User: The target is a NUDIX domain-containing protein from Imperialibacter: MKIFINDIPVSIKKLDEVQNFEQYNHIVDGKRDGIDTKKLQDDVLVINASKEDIDKLLQLMTKKKLKDLDAVTFAVSKRKATINHLKEKFNIVEAAGGVVEKGDQILLIHRLGKWDFPKGKLEKKETPEMAAVREVEEECRVKVLLGEKICATYHTYIMNEKYILKKTHWYRMDLIDDSQMTPQKEENIDELRWMEIRDVRASLYNSYRSIRHVAREFYKVKREAYNS

The starting binder is a nanobody: QVQLVETGGGSVQAGDSLTLSCAASERNDDTLWMGWYRQVPGKEREPVAALLLGGPKANYADSVEGRFTISRDNAKNTMYLRMSSLKPEDTAVYYCAALVLYGNGGSRKYWGQGTQVTVSS

Predicted structure:
Amino acid sequence: MKIFINDIPVSIKKLDEVQNFEQYNHIVDGKRDGIDTKKLQDDVLVINASKEDIDKLLQLMTKKKLKDLDAVTFAVSKRKATINHLKEKFNIVEAAGGVVEKGDQILLIHRLGKWDFPKGKLEKKETPEMAAVREVEEECRVKVLLGEKICATYHTYIMNEKYILKKTHWYRMDLIDDSQMTPQKEENIDELRWMEIRDVRASLYNSYRSIRHVAREFYKVKREAYNS
Amino acid sequence: QVQLVETGGGSVQAGDSLTLSCAASERNDDTLWMGWYRQVPGKEREPVAALLLGGPKANYADSVEGRFTISRDNAKNTMYLRMSSLKPEDTAVYYCAALVLYGNGGSRKYWGQGTQVTVSS
Repeated sequence: MKIFINDIPVSIKKLDEVQNFEQYNHIVDGKRDGIDTKKLQDDVLVINASKEDIDKLLQLMTKKKLKDLDAVTFAVSKRKATINHLKEKFNIVEAAGGVVEKGDQILLIHRLGKWDFPKGKLEKKETPEMAAVREVEEECRVKVLLGEKICATYHTYIMNEKYILKKTHWYRMDLIDDSQMTPQKEENIDELRWMEIRDVRASLYNSYRSIRHVAREFYKVKREAYNS
Repeated sequence: QVQLVETGGGSVQAGDSLTLSCAASERNDDTLWMGWYRQVPGKEREPVAALLLGGPKANYADSVEGRFTISRDNAKNTMYLRMSSLKPEDTAVYYCAALVLYGNGGSRKYWGQGTQVTVSS
């Protein structure tokens, strides 16, 4: 599970899942140090984090733009319980989207100045699978076949003083027809582009961190499907 | 586990017709679509046609629309691809595929072993 709070990646792990402590710029011990905002820069590991420590950091991240913070990892004793605690603090909105393949190329959209993958909110009584296909076909005017699940991403924001957690279900998709392909300008999409794998990485410098994560998971799933 | 077995491939002349069959080992109510892909040596496998299993909708690649027809016999758990007006560029290995949905939002694609179609000038 990967959570993006104001586009800052937050990971929740058990301590024995944390490898290579030297990769973190700051290590904070929740039992000894508390949450010190001066240490919230670069890559941060928080060990022995309580639910209260997590809540405090989430509030700081949500209310302050911590421009120097690149990532936070919480090392906790009860990972599933901690994840459920975090989810309970937000109003859940569900969305779905896809990474569409055409041979060795994948489809990217350019929206509001950033590269992205096509996605949108679920409609009433819609499954994520149905929504993923519908949103891709609406935003890009293509026909696609649903493939394997890539991942789910969680992205937070505040709207009207409400804490929103947007869960996006991501799927691989195969292109079947792009003869009518055109961007849905009503959704602020001004360009669609088929990109080779080697060009995707460069374009995603201008994207949300959550979208870079989806791309990495896509290549992982593609590699695993090849080997099975 | 869904097992898919293709039959009906072979060698034909340009302009001829050929029908492929894909027999499924069992009916699976969680199957979202069944369809056909094809692969030319040195290229990626590409979708040709698919049938959504909850309604009459079929989708076709632009290169085969109007020439190919996908259909299903639910009683036999068998899907067909009728290929008319065949062209040399239709030469490929044709694969039957099915996407099965699992609980918790999972999905998995199943493949047949493939059947060769060769279209001579």

Where does it sit?

Reply: Against the target's strand residues L145, L146, G147, Y171, D174 and I176, and a neighboring helix carrying E129. Binder W33, Y37 and A50 gather around target L145, while CDR3 reaches from target E129 to D174. Numbering is sequential along each chain, not an antibody scheme. All structures and binding effects here are predicted, not measured.

User: In the binder, A50 touches target L145, L101 touches E129, the G105 backbone hydrogen-bonds to Y171, and K109 forms a salt bridge with D174. Does A50→P/L101→Y/G105→L/K109→M leave binding intact?

Reply: No, it severely impairs predicted binding, and no reliable pose emerges. Methionine cannot keep the salt bridge and proline may distort its strand, but no single replacement can be blamed.

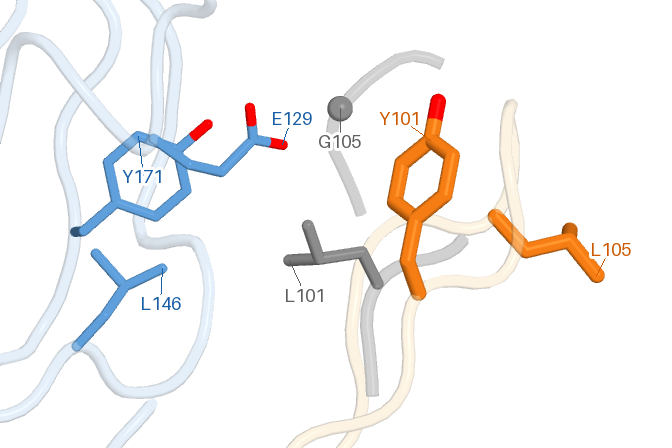
L101→Y and G105→L, overlaid on the earlier pose near target E129, L146 and Y171, with old side chains gray, new ones orange and target residues blue. Dashes in these pictures mark polar contacts in a single prediction; some don't hold up in repeat predictions, and the text doesn't count them.

User: If L101→F/K109→R were the only difference, at the contacts with target E129 and D174, would binding remain the same?

Reply: No, it is predicted to fall sharply, with no dependable placement. Arginine keeps the positive charge, so its different shape, the aromatic ring at binder position 101, or both may fit poorly.

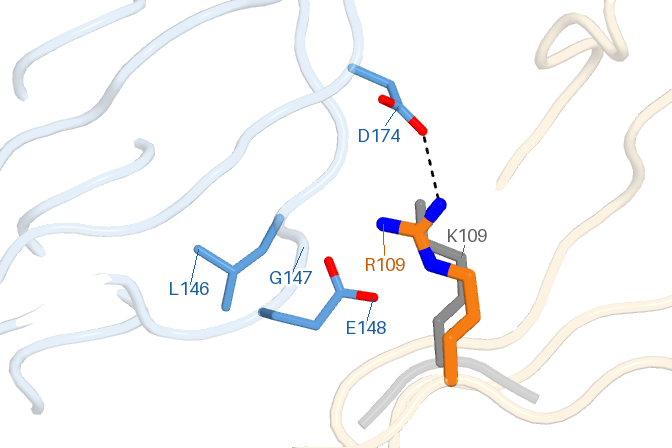
K109→R with target L146, G147, E148 and D174.

User: Would you keep or drop G105→S, at the CDR3 glycine whose backbone bonds to target Y171?

Reply: Keep it; predicted binding improves, and this becomes the working design. The serine only grazes target P128, E129, K149, H169 and Y171, without that hydrogen bond. These contacts hardly explain the gain, though serine may make the loop less floppy.

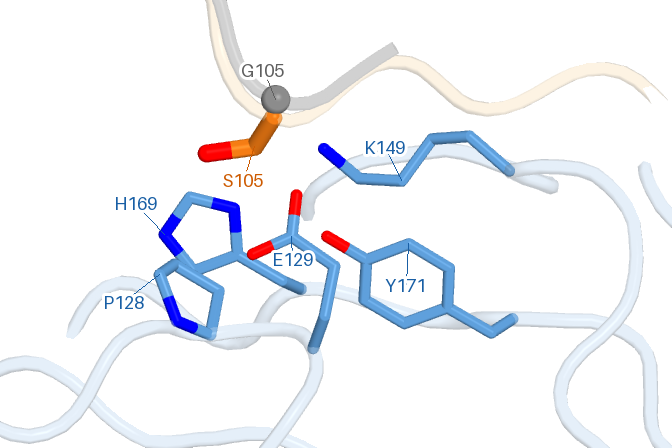
G105→S with target P128, E129, K149, H169 and Y171.

User: Binder S107 hydrogen-bonds to the backbone of target G147 and K149. Is binding gained or reduced with S107→I?

Reply: Greatly reduced, in the prediction, and the pose becomes uncertain. In this loop as it stands, a branched hydrocarbon may be hard to accommodate in place of a small hydroxyl group.

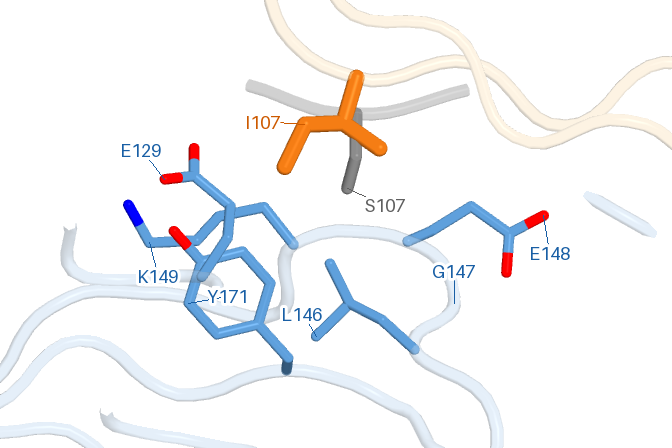
S107→I, overlaid on the earlier pose near target E129, L146, G147, E148, K149 and Y171.

User: Binder L101 rests against target E129. Does L101→K leave binding intact?

Reply: No, modelled binding is much weaker. The lysine does form a salt bridge with target E129. Binder N59 also gains hydrogen bonds to target E137 and the V144 backbone, and binder E65 pairs with target K143. However, binder L32 leaves target L146, and binder S107 loses its bonds to the target backbone. Perhaps the nanobody shifts unfavorably in this setting, but the contacts alone don't explain so large a drop.

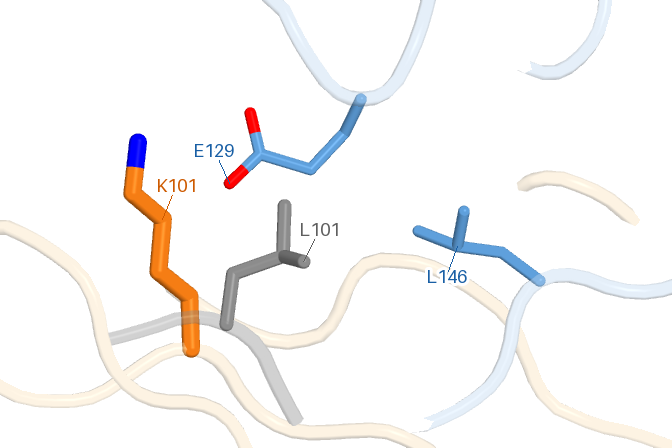
L101→K with target E129 and L146.

User: Binder G54, in CDR2, has no lasting target contact. If G54→F were the only difference from the working design, would binding remain the same?

Reply: No, it is expected to decrease. The phenylalanine finds no stable partner either, so it may cost the loop glycine's flexibility while leaving a greasy ring exposed.

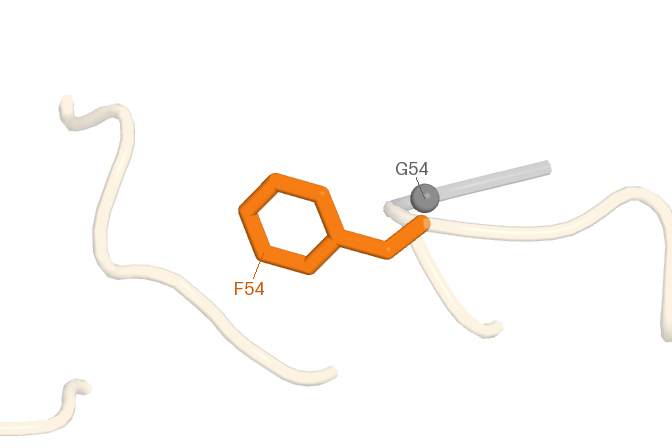
G54→F, with no target residue near enough to draw.

User: Binder G106, in CDR3, also lacks a consistent contact. Would you keep the G106→K variant or drop it?

Reply: Drop it; predicted binding suffers badly, and no convincing pose remains. With no direct contact to lose, the cause may be that the loop needs glycine's small size or backbone freedom.

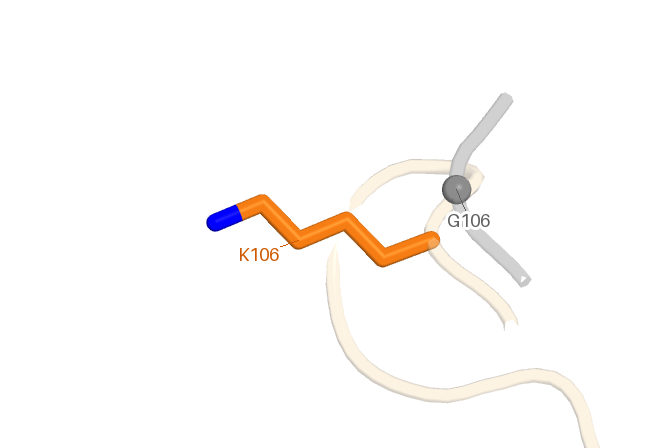
G106→K, with no target residue within drawing range.

User: Binder L99 lies against target L146 and G147, and binder S105 brushes the patch around target Y171. Is binding gained or reduced with L99→F/S105→F?

Reply: Neither; it is computed to be about unchanged, so the working design stays. Binder F99 covers the same residues as the leucine, while F105 makes no persistent contact. Binder D62 gains contact with target S179, but binder E44 leaves target G103 and binder S107 loses its bonds to the target backbone. The changes may offset each other.

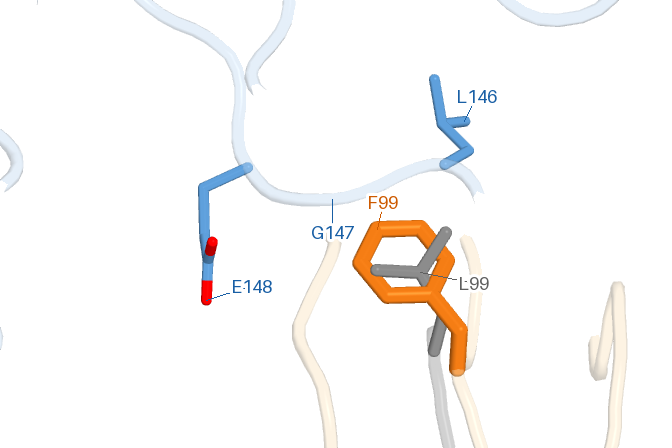
L99→F with target L146, G147 and E148.

User: Does L99→P/L101→I leave binding intact? The first leucine meets target L146 and G147, the second E129.

Reply: No, it heavily impairs predicted binding and leaves no trustworthy pose. Proline could disturb the backbone at the base of CDR3, although the isoleucine may contribute too.

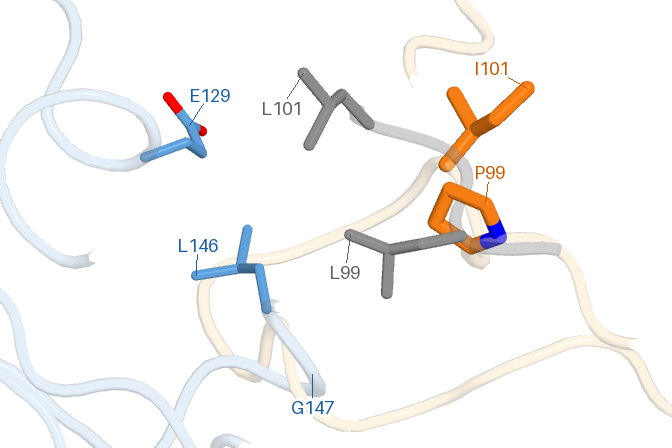
L99→P/L101→I, overlaid on the earlier pose near target E129, L146 and G147.

User: Binder N59 touches target I176, binder L99 and S107 meet the strand around target G147, and binder K109 pairs with target D174. With N59→Y/L99→I/S107→K/K109→N, would binding remain the same?

Reply: No, it would drop steeply by prediction, with no settled placement. Losing the salt bridge and putting a lysine near target K149 are both plausible costs, but this variant cannot separate them.

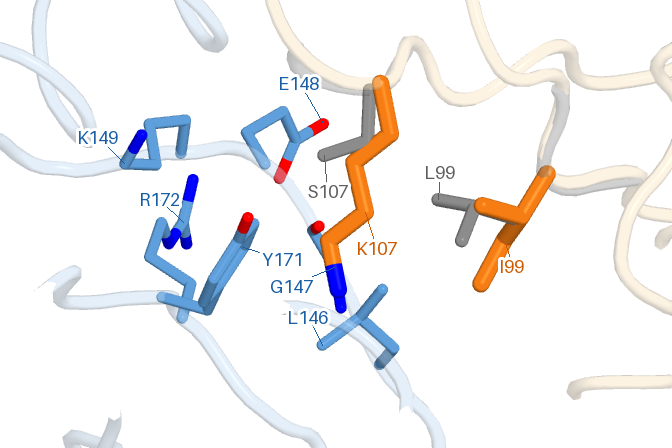
S107→K and L99→I, overlaid on the earlier pose near target L146, G147, E148, K149, Y171 and R172.

User: Binder L52 has no regular target contact, while L99 sits on target L146 and G147. Would you keep or drop L52→I/L99→A?

Reply: Keep it; modelled binding improves, and both replacements join S105 in the working design. Binder I52 lightly touches target L145, and A99 just reaches target L146. Binder E44 loses target G103, and binder S107 loses its bond to target K149. The contacts offer no clear explanation; a smaller residue may let CDR3 settle against the strand, but either replacement could be responsible.

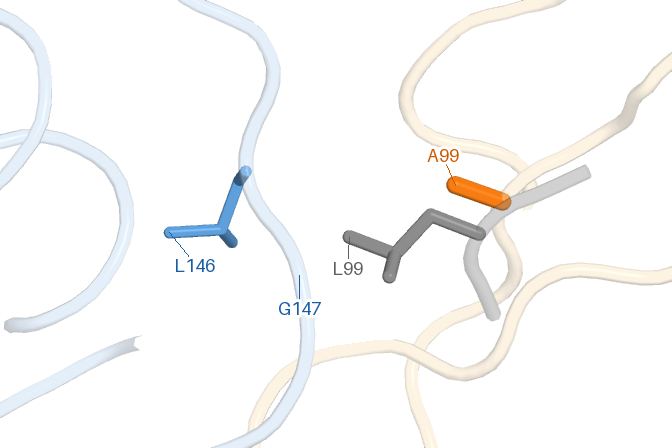
L99→A with target L146 and G147.

User: Binder W33, in CDR1, lies on target L145 and hydrogen-bonds to the L146 backbone. Is binding gained or reduced with W33→I?

Reply: Reduced by a wide margin in the prediction, with no credible pose. Isoleucine is hydrophobic, but lacks the broad ring and the NH donor that probably anchor tryptophan to this strand.

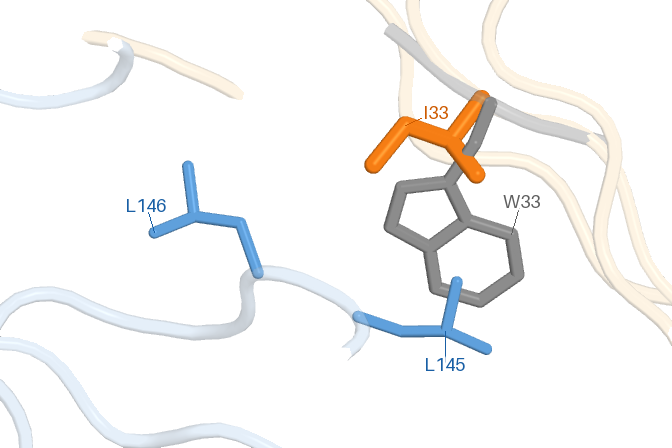
W33→I, overlaid on the earlier pose near target L145 and L146.

User: Binder G54 still has no stable partner. Binder N59 now touches target K143 and I176, L101 touches target E129, and S107 bonds to the backbone of target L146 and G147. Does G54→F/N59→S/L101→K/S107→I leave binding intact?

Reply: Yes, and it improves predicted binding, making this the working design. Binder F54 lies against M130 and V133 on the target helix, S59 keeps contact with target K143, K101 forms a salt bridge with target E129, and I107 nestles against target L146, G147 and Y171. Binder D62 gains a backbone hydrogen bond to target D177, while binder E65 trades its proximity to that like charge for a salt bridge with target K143.

Three of these replacements each hurt when made alone, before I52 and A99 were present. Perhaps A99 makes room for I107, or the replacements together seat the nanobody so that the hydrophobic side chains find partners. Binder S59 may matter too; none can claim the credit alone.

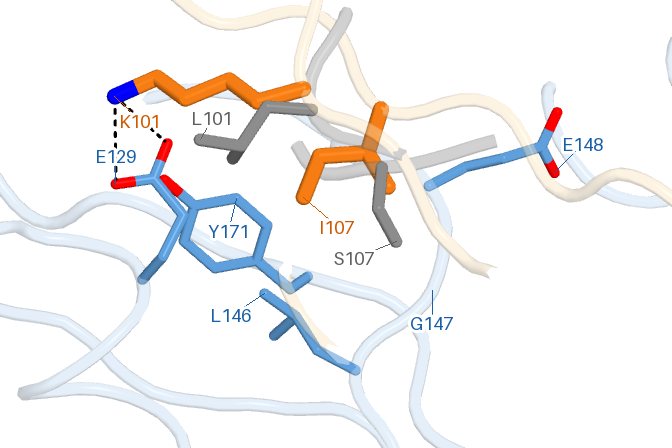
S107→I and L101→K with target E129, L146, G147, E148 and Y171.

User: Binder W33 holds target L145 and L146, K57 pairs with target E137, A58 has no firm contact, and S59 touches target K143. If W33→I/K57→S/A58→I/S59→N were the only difference, would binding remain the same?

Reply: No, a large decrease is predicted, and the pose is unresolved. Losing the tryptophan may be enough, given its earlier result, and removing the salt bridge could add to the damage.

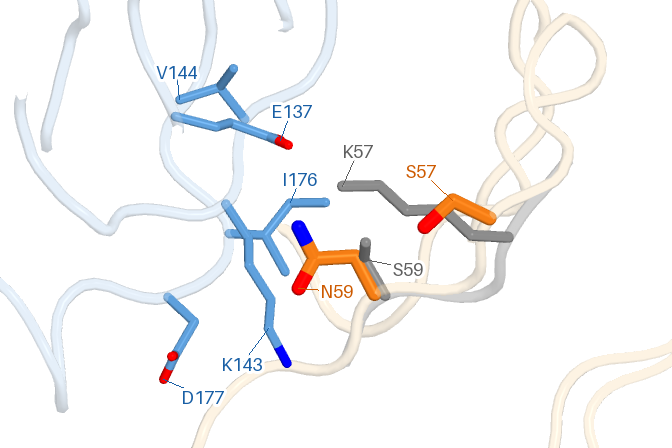
S59→N and K57→S, overlaid on the earlier pose near target E137, K143, V144, I176 and D177.

User: Would you keep or drop W33→I alone in this working design, where the tryptophan still meets target L145 and the L146 backbone?

Reply: Drop it; computed binding suffers greatly. The nanobody adopts a different pose, with I33 against target F21 and I27. The added contacts apparently cannot hold the original site without the tryptophan.

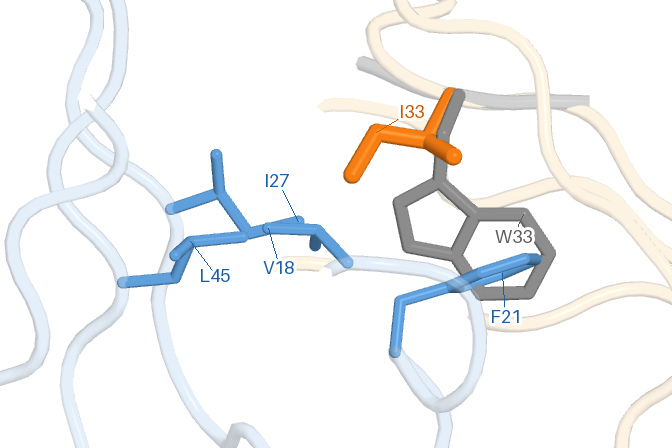
W33→I, with the old binder overlaid on the new pose near target V18, F21, I27 and L45.

User: Which design is best overall?

Reply: The one carrying L52→I/G54→F/N59→S/L99→A/L101→K/G105→S/S107→I: QVQLVETGGGSVQAGDSLTLSCAASERNDDTLWMGWYRQVPGKEREPVAALILFGPKASYADSVEGRFTISRDNAKNTMYLRMSSLKPEDTAVYYCAAAVKYGNSGIRKYWGQGTQVTVSS

It is predicted to bind far better than the start, with a confidently modelled interface.

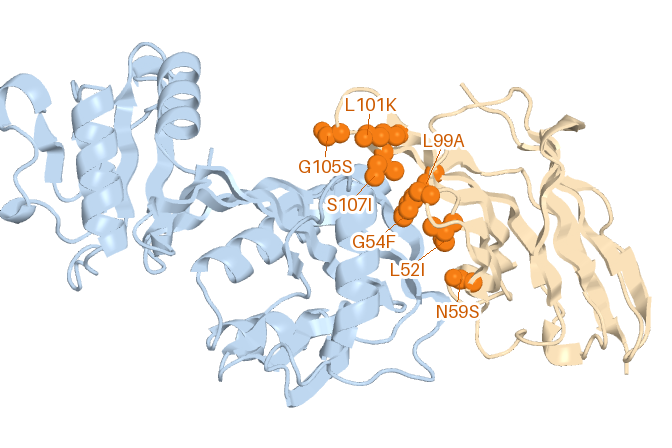
The final complex, with the target pale blue, the binder pale orange and side chains that differ from the start as orange spheres.

User: What does this target want from a binder?

Reply: The predictions favor a hydrophobic center on target L145, built from binder W33, Y37, P47 and A50, with the tryptophan also bonding to the target backbone. Beside it, they favor an aromatic F54 on target M130 and V133 and an aliphatic I107 on target L146, G147 and Y171, in combination with small residues at binder positions 59, 99 and 105. Complementary charges surround these contacts: binder K57, K101 and K109 meet target E137, E129 and D174, and binder E65 meets target K143.

They disfavor trading binder W33 for isoleucine or G106 for lysine. Prolines at binder positions 50 and 99 and replacements of K109 also look risky, though they appear only alongside other changes. Finally, binder F54, K101 and I107 are favored only as part of a combination, so judge each new ring or salt bridge together with its neighbors.